# Nanobody design against a DUF4325 domain-containing protein

Target, a DUF4325 domain-containing protein from Alphaproteobacteria: MTEISIARDFSRTPGGRFRRHGPFSGEDFRERHLEGALVAALKSGEPIVIQFDGVAGLPSSFLEEAFGGLVRRHPNESVVRLLQFSATERALLPYVALAKQYVQEAAVSA

Starting nanobody, numbered sequentially along the chain: QVQLVESGGGSVQAGGSLRLSCAASGQTDGIKGMGWFRQAPGKEREGVAALSTRGGRTYYADSVKGRFTVSLDNAKNTVYLQMNSLKPEDTALYYCAALDAPPVFWDVPLFWDYWGQGTQVTVSA

Here is the predicted structure of the unmutated complex.
Amino acid sequence: MTEISIARDFSRTPGGRFRRHGPFSGEDFRERHLEGALVAALKSGEPIVIQFDGVAGLPSSFLEEAFGGLVRRHPNESVVRLLQFSATERALLPYVALAKQYVQEAAVSA
Amino acid sequence: QVQLVESGGGSVQAGGSLRLSCAASGQTDGIKGMGWFRQAPGKEREGVAALSTRGGRTYYADSVKGRFTVSLDNAKNTVYLQMNSLKPEDTALYYCAALDAPPVFWDVPLFWDYWGQGTQVTVSA
């Protein structure tokens, strides 16, 4: 099981969608952390757990590019089943819900 | 970045109409949601109407459905809110908002990335 903490492993204050928009983007997170974790998860069958605790906030575009983008780039893989989103801080639960929805929207769009 | 400029606010008697406009400028090519929120004194900001720029789906608060119409001019990156049959309870500061991701939870202010300064709408009895 691979756990990636956005706050600890990347940024407490992630930026927007693309690297050209600034540091700590959704594109940057996907390429630096999610792509490798997906390769490992496909081999092991164990989920990638995304830990939201500790972030100060998350742009919607970050979440869509990171997680929706992962699904779009790997349409023939079980990304939806391998991604798990975790938060113990109640204030972060809306972001968990949003990330899940963007994954589902990307999976439906073909 | 995206900048939003609202116009068209003002004072009107109950039963009247107003049309709000919101022009988006800057890095607008990625905008996938545009919408309107409002805030009356002493109340929380609430969603009024929104649309997805992909596919044209629209969303309305129950309190305005049938009276308000949201529309988009893609060529001008401008969203409109046609407000008909206005009531005193529609009095509020109206904000334009934009999102460079699909507006899957359209009425949650937290999820909108860009905001205008707001335009006042006052409806007198």

All structures and outcomes here are computed predictions, and none has been tested experimentally.

## Lysine 32 to glutamate

The first mutant changes lysine 32 to glutamate in the binder's CDR1, where the lysine sits near the target's positively charged Arg17. The prediction flags a large possible gain in affinity over the starting design, and this mutant becomes the current lead. Glu32 only grazes Arg17, so the benefit probably comes from removing repulsion between like charges.

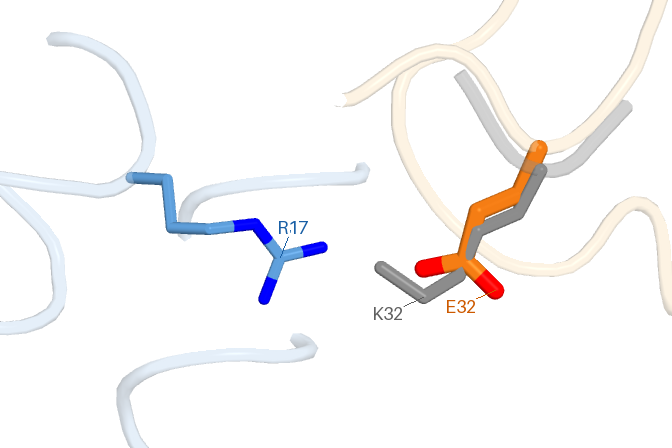
Lysine 32 to glutamate beside Arg17, with the old side chain in gray, the new one in orange and the target in blue. The close-ups each come from a single predicted structure, whose polar contacts are dashed; the text follows the consensus of the predictions, so the two can differ.

## Alanine 101 to leucine

In CDR3, alanine 101 changes to leucine. The alanine rests against the target's Glu64 and Tyr102. With leucine, the modelled binder appears to bind far less tightly, and the current lead stays. The mutant cannot be placed reliably on the target, perhaps because a space that fits a methyl group has no room for leucine.

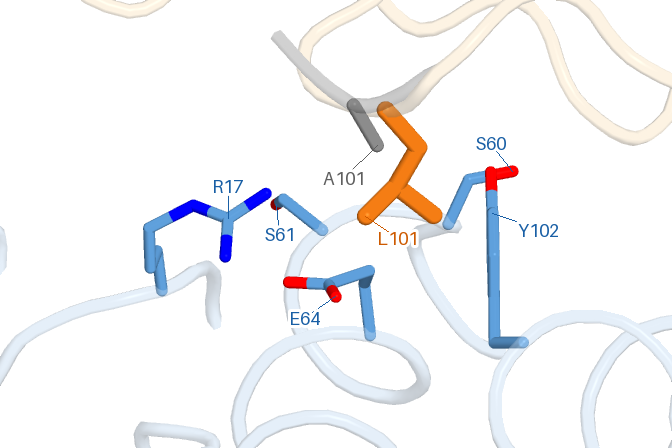
Alanine 101 to leucine, overlaid on the earlier pose, with target Arg17, Ser60, Ser61, Glu64 and Tyr102.

## Valine 104 to isoleucine

This mutant changes valine 104 to isoleucine at a CDR3 position lying against the target's helical Gln101, Tyr102 and Glu105. Predicted binding after the change is weaker, so valine stays. Isoleucine touches the same residues, and the contacts do not explain the loss. Its extra carbon may simply fit less well.

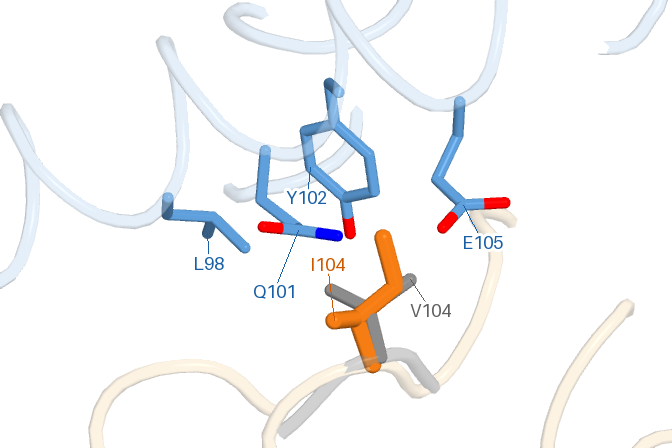
Valine 104 to isoleucine, with target Leu98, Gln101, Tyr102 and Glu105.

## Leucine 99 to tyrosine

Here leucine 99 changes to tyrosine. This CDR3 leucine only brushes the target's Ser60 and Tyr102. Per the model, the change probably lowers affinity sharply, and it is dropped. No dependable binding arrangement emerges. Since the leucine makes so little contact, its role may be to support the loop's shape, which a bulky ring could disturb.

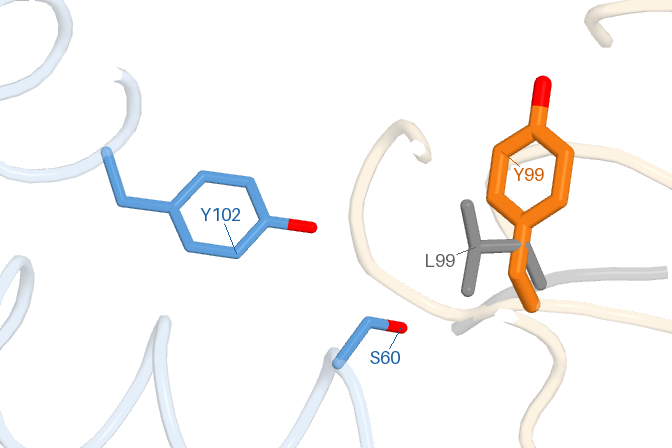
Leucine 99 to tyrosine, with target Ser60 and Tyr102.

## Phenylalanine 111 to asparagine

Further along CDR3, phenylalanine 111 changes to asparagine. The phenylalanine packs against the target's Pro94 and Leu98 and has a backbone hydrogen bond with Ser60. The asparagine form is predicted to perform far worse than the current lead and is set aside. Its placement is uncertain. A small polar amide is probably a poor cover for this hydrophobic patch.

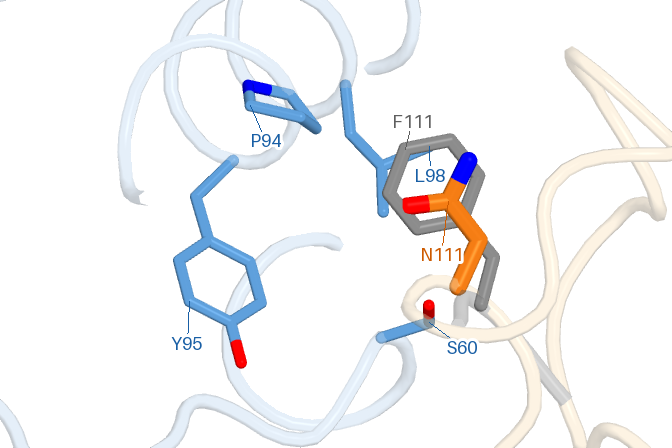
Phenylalanine 111 to asparagine, with target Ser60, Pro94, Tyr95 and Leu98.

## Aspartate 100 to glutamate

This mutant changes aspartate 100 to glutamate in CDR3. The aspartate hydrogen-bonds to the target's Ser61 and, through its backbone, to Arg17. The model flags a possible affinity gain, and the mutant becomes the current lead.

Glu100 keeps the backbone bond but loses the one to Ser61. Elsewhere, binder Glu32 forms a salt bridge with Arg17, binder Phe111 gains contact with target Tyr95, and binder Ala101 leaves target Glu64. The longer side chain may let the interface settle more favorably while preserving the negative charge.

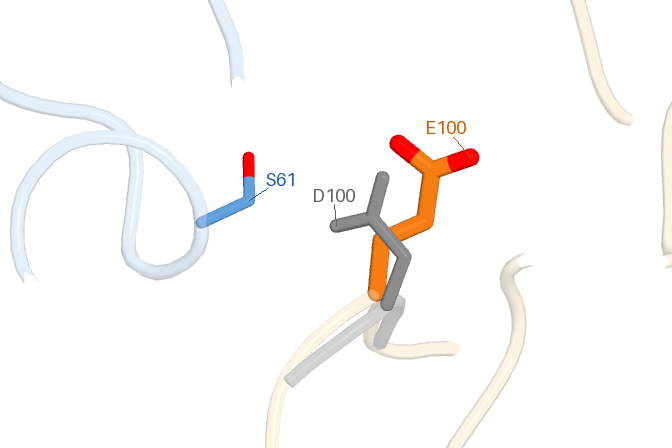
Aspartate 100 to glutamate, with target Ser61.

## Valine 104 to histidine and phenylalanine 105 to tyrosine

Two CDR3 neighbors change together: valine 104 to histidine and phenylalanine 105 to tyrosine. The valine meets target Gln101, Tyr102 and Glu105, and the phenylalanine meets Ala97, Leu98 and Gln101. With both changes, the binder appears in the model to bind much less tightly, and neither is kept. It finds no convincing position on the target. Added bulk and polarity may spoil the fit against the helix, but neither change can be singled out.

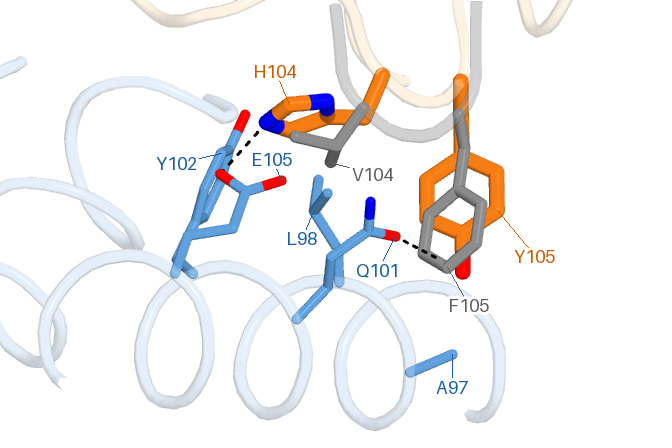
Valine 104 to histidine and phenylalanine 105 to tyrosine, with target Ala97, Leu98, Gln101, Tyr102 and Glu105.

## Glycine 55 to serine

In CDR2, glycine 55 changes to serine. The glycine has no lasting contact with the target. Predicted binding afterward is about the same, and the current lead stays. Serine also remains clear of the target, which probably explains the neutral result, although binder Ala101 picks up a contact with target Tyr102.

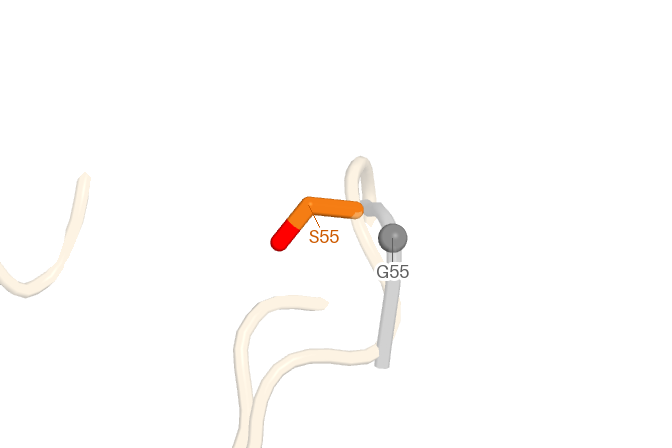
Glycine 55 to serine, with no target residue near enough to draw.

## Valine 104 to threonine and phenylalanine 105 to arginine

This mutant changes valine 104 to threonine and phenylalanine 105 to arginine. Together, the old residues cover the target helix at Ala97, Leu98, Gln101, Tyr102 and Glu105. Per the model, the pair probably lowers affinity considerably, and both are dropped.

Thr104 hydrogen-bonds to target Glu105 but loses Tyr102, while Arg105 hydrogen-bonds to target Gln101 but loses Ala97. Binder Leu110 also slips off target Pro94. The new polar bonds seem not to repay the lost hydrophobic packing.

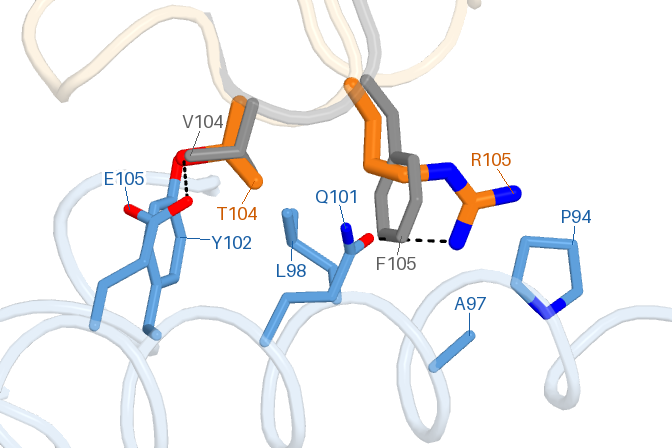
Valine 104 to threonine and phenylalanine 105 to arginine, with target Pro94, Ala97, Leu98, Gln101, Tyr102 and Glu105.

## Glycine 55 to serine and phenylalanine 105 to isoleucine

Here glycine 55 changes to serine and phenylalanine 105 to isoleucine. The glycine lies outside the interface, and the phenylalanine contacts target Ala97, Leu98 and Gln101. This form is predicted to perform better than the current lead and replaces it, carrying both changes forward.

Ser55 makes no stable target contact and is neutral alone, so Ile105 is the likely source of the gain. It touches the same residues as phenylalanine, but its compact, branched shape may suit the helix better.

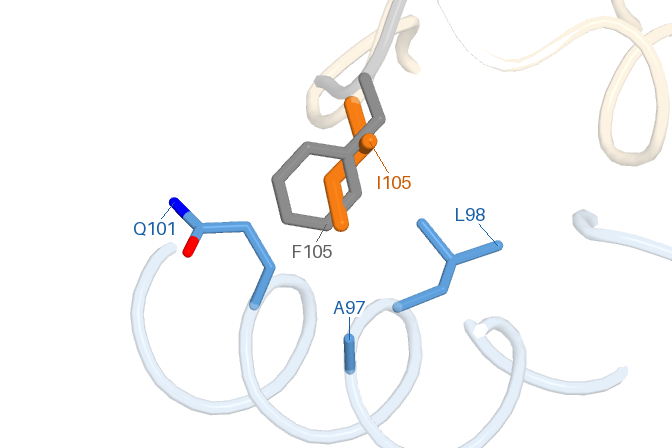
Phenylalanine 105 to isoleucine, with target Ala97, Leu98 and Gln101.

## Valine 104 to tyrosine

This mutant changes valine 104 to tyrosine, at the position facing target Gln101, Tyr102 and Glu105. The prediction flags a large possible affinity loss, so valine stays. Tyrosine keeps those partners, but binder Ile105 loses target Ala97. The ring may push its neighbor out of place. As with isoleucine, a side chain larger than valine seems to fit poorly.

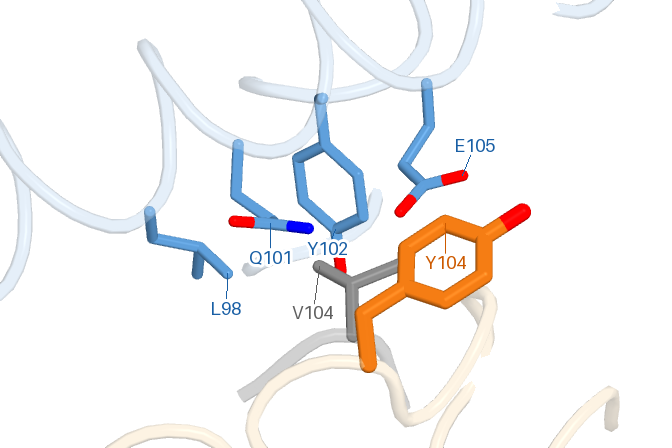
Valine 104 to tyrosine, with target Leu98, Gln101, Tyr102 and Glu105.

## Glutamate 100 to alanine

Next, glutamate 100 changes to alanine. The glutamate's contact is a backbone hydrogen bond to target Arg17. With alanine, the modelled binder appears to bind less tightly, and the change is dropped. The backbone bond survives, so direct contacts do not account for the result. Negative charge near Arg17 may help even without a salt bridge.

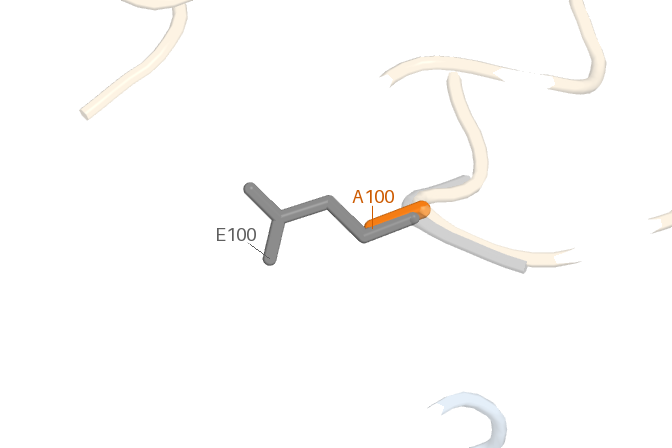
Glutamate 100 to alanine, with no target residue near enough to draw.

## Arginine 54 to glutamate

In CDR2, arginine 54 changes to glutamate. The arginine has no consistent partner on the target. Computed binding after the change is essentially the same, and the current lead stays. Glutamate finds no partner either, suggesting that a charge reversal matters little away from the interface.

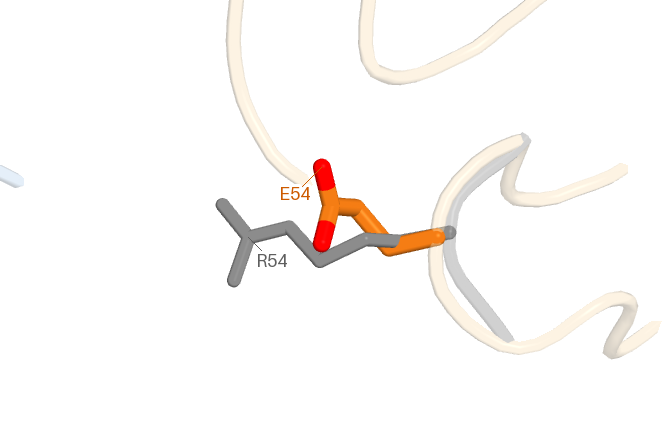
Arginine 54 to glutamate, with no target residue near enough to draw.

## Leucine 110 to phenylalanine

This mutant changes leucine 110 to phenylalanine. The CDR3 leucine nestles against target Pro94 and Tyr95. Per the model, the change probably lowers affinity substantially, so leucine stays. Phenylalanine keeps Tyr95 but loses Pro94. A flat, rigid ring may be unable to follow this surface as leucine does.

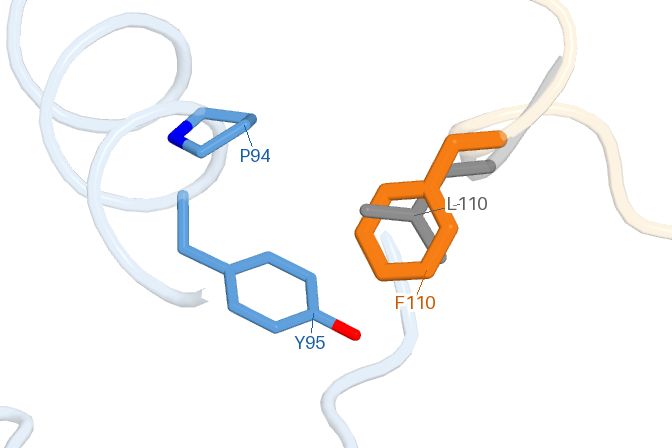
Leucine 110 to phenylalanine, with target Pro94 and Tyr95.

## Proline 102 to methionine and phenylalanine 111 to threonine

In CDR3, proline 102 changes to methionine and phenylalanine 111 to threonine. The proline has packing contact and a backbone hydrogen bond with target Tyr102. The phenylalanine covers target Pro94, Tyr95 and Leu98, with a backbone bond to Ser60. This form is predicted to perform far worse than the current lead and is discarded. Its binding geometry is unresolved. A looser loop, lost hydrophobic cover or both could be responsible.

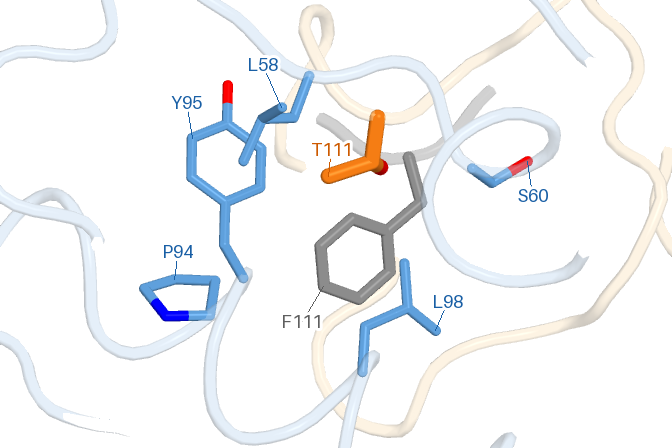
Phenylalanine 111 to threonine, with target Leu58, Ser60, Pro94, Tyr95 and Leu98.

## Leucine 99 to glycine

Here leucine 99 changes to glycine. In the current lead, the leucine only skims target Ser60. The model flags a large possible affinity loss, and leucine stays. Glycine has no persistent target contact, but so small a difference hardly explains the drop. Taken with the tyrosine mutant, this suggests that CDR3 needs a leucine-sized support here.

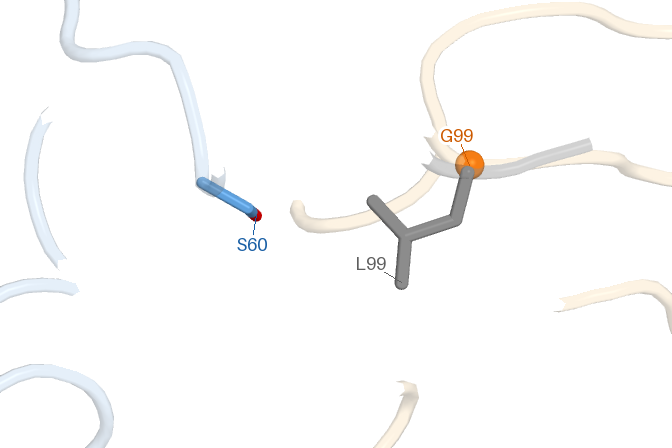
Leucine 99 to glycine, with target Ser60.

## Glutamate 100 to valine and isoleucine 105 to leucine

This mutant changes glutamate 100 to valine and isoleucine 105 to leucine. The glutamate's backbone bonds to target Arg17, and the isoleucine meets target Ala97, Leu98 and Gln101. With both changes, the binder is predicted to bind far less tightly, and neither is kept. Val100 retains the backbone bond, while Leu105 loses Gln101. The missing charge and the altered shape may both contribute.

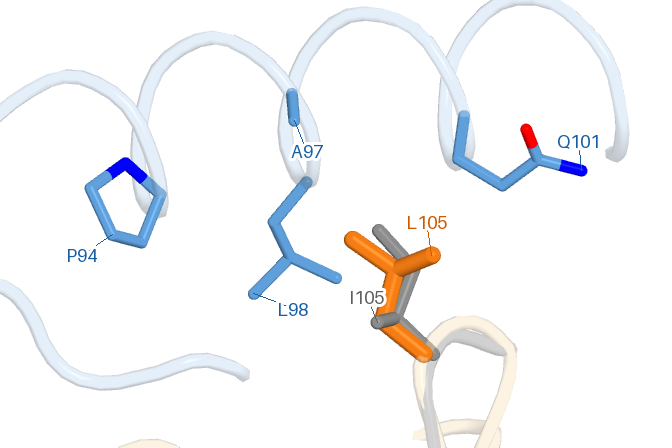
Isoleucine 105 to leucine, with target Pro94, Ala97, Leu98 and Gln101.

## Proline 102 to tyrosine and leucine 110 to tryptophan

Here proline 102 changes to tyrosine and leucine 110 to tryptophan. The proline packs against and hydrogen-bonds to target Tyr102, and the leucine contacts target Pro94 and Tyr95. Predicted binding afterward is much weaker, so the current lead stays. The model gives no trustworthy complex. Either large ring could crowd the interface, and losing proline could also loosen the loop.

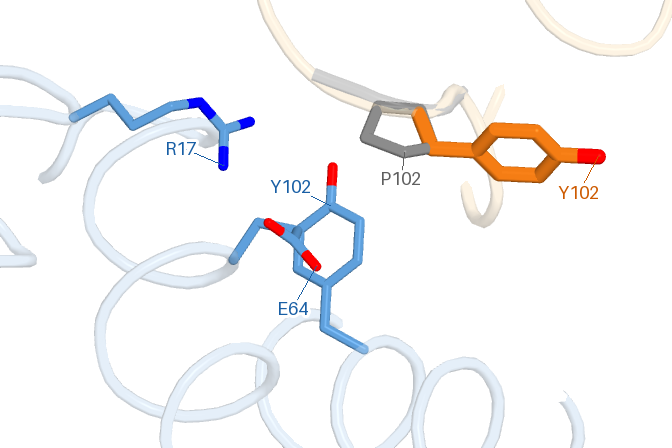
Proline 102 to tyrosine, overlaid on the earlier pose, with target Arg17, Glu64 and Tyr102.

## The final design

The best design overall combines lysine 32 to glutamate, glycine 55 to serine, aspartate 100 to glutamate and phenylalanine 105 to isoleucine. It is predicted to bind far better than the starting nanobody, with a confidently modelled interface.

Final sequence: QVQLVESGGGSVQAGGSLRLSCAASGQTDGIEGMGWFRQAPGKEREGVAALSTRSGRTYYADSVKGRFTVSLDNAKNTVYLQMNSLKPEDTALYYCAALEAPPVIWDVPLFWDYWGQGTQVTVSA

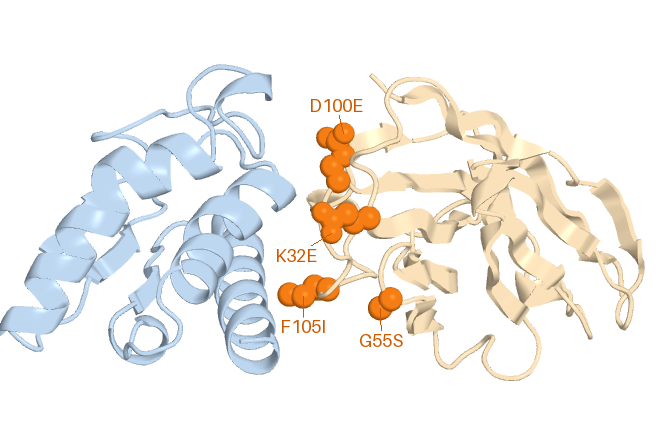
The final complex, with the target in pale blue, the binder in pale orange and the changed side chains as orange spheres.

## What the target wants from a binder

The predictions favor negative charge near the target's loop residue Arg17. Binder Glu32 supplies a salt bridge there, and glutamate at binder position 100 does better than aspartate or alanine.

Against the target's helices, they favor closely fitted hydrophobic side chains from CDR3. The binder's small Ala101 sits against Ser60 and Ser61, and its Pro102 against Tyr102. Its Val104 and Ile105 cover the helical face from Ala97 to Glu105, while its Leu110 and aromatic Phe111 cover the patch formed by Pro94, Tyr95 and Leu98. Backbone hydrogen bonds to target Arg17, Tyr102 and Ser60 accompany this packing. Binder Leu99 is worth keeping despite its slight contact, whereas the changes at binder positions 54 and 55 make little difference.

The predictions argue against lysine at binder position 32, extra bulk at 101, 104 or 110, and trading hydrophobic packing at 104, 105 or 111 for polar groups, even ones that add hydrogen bonds.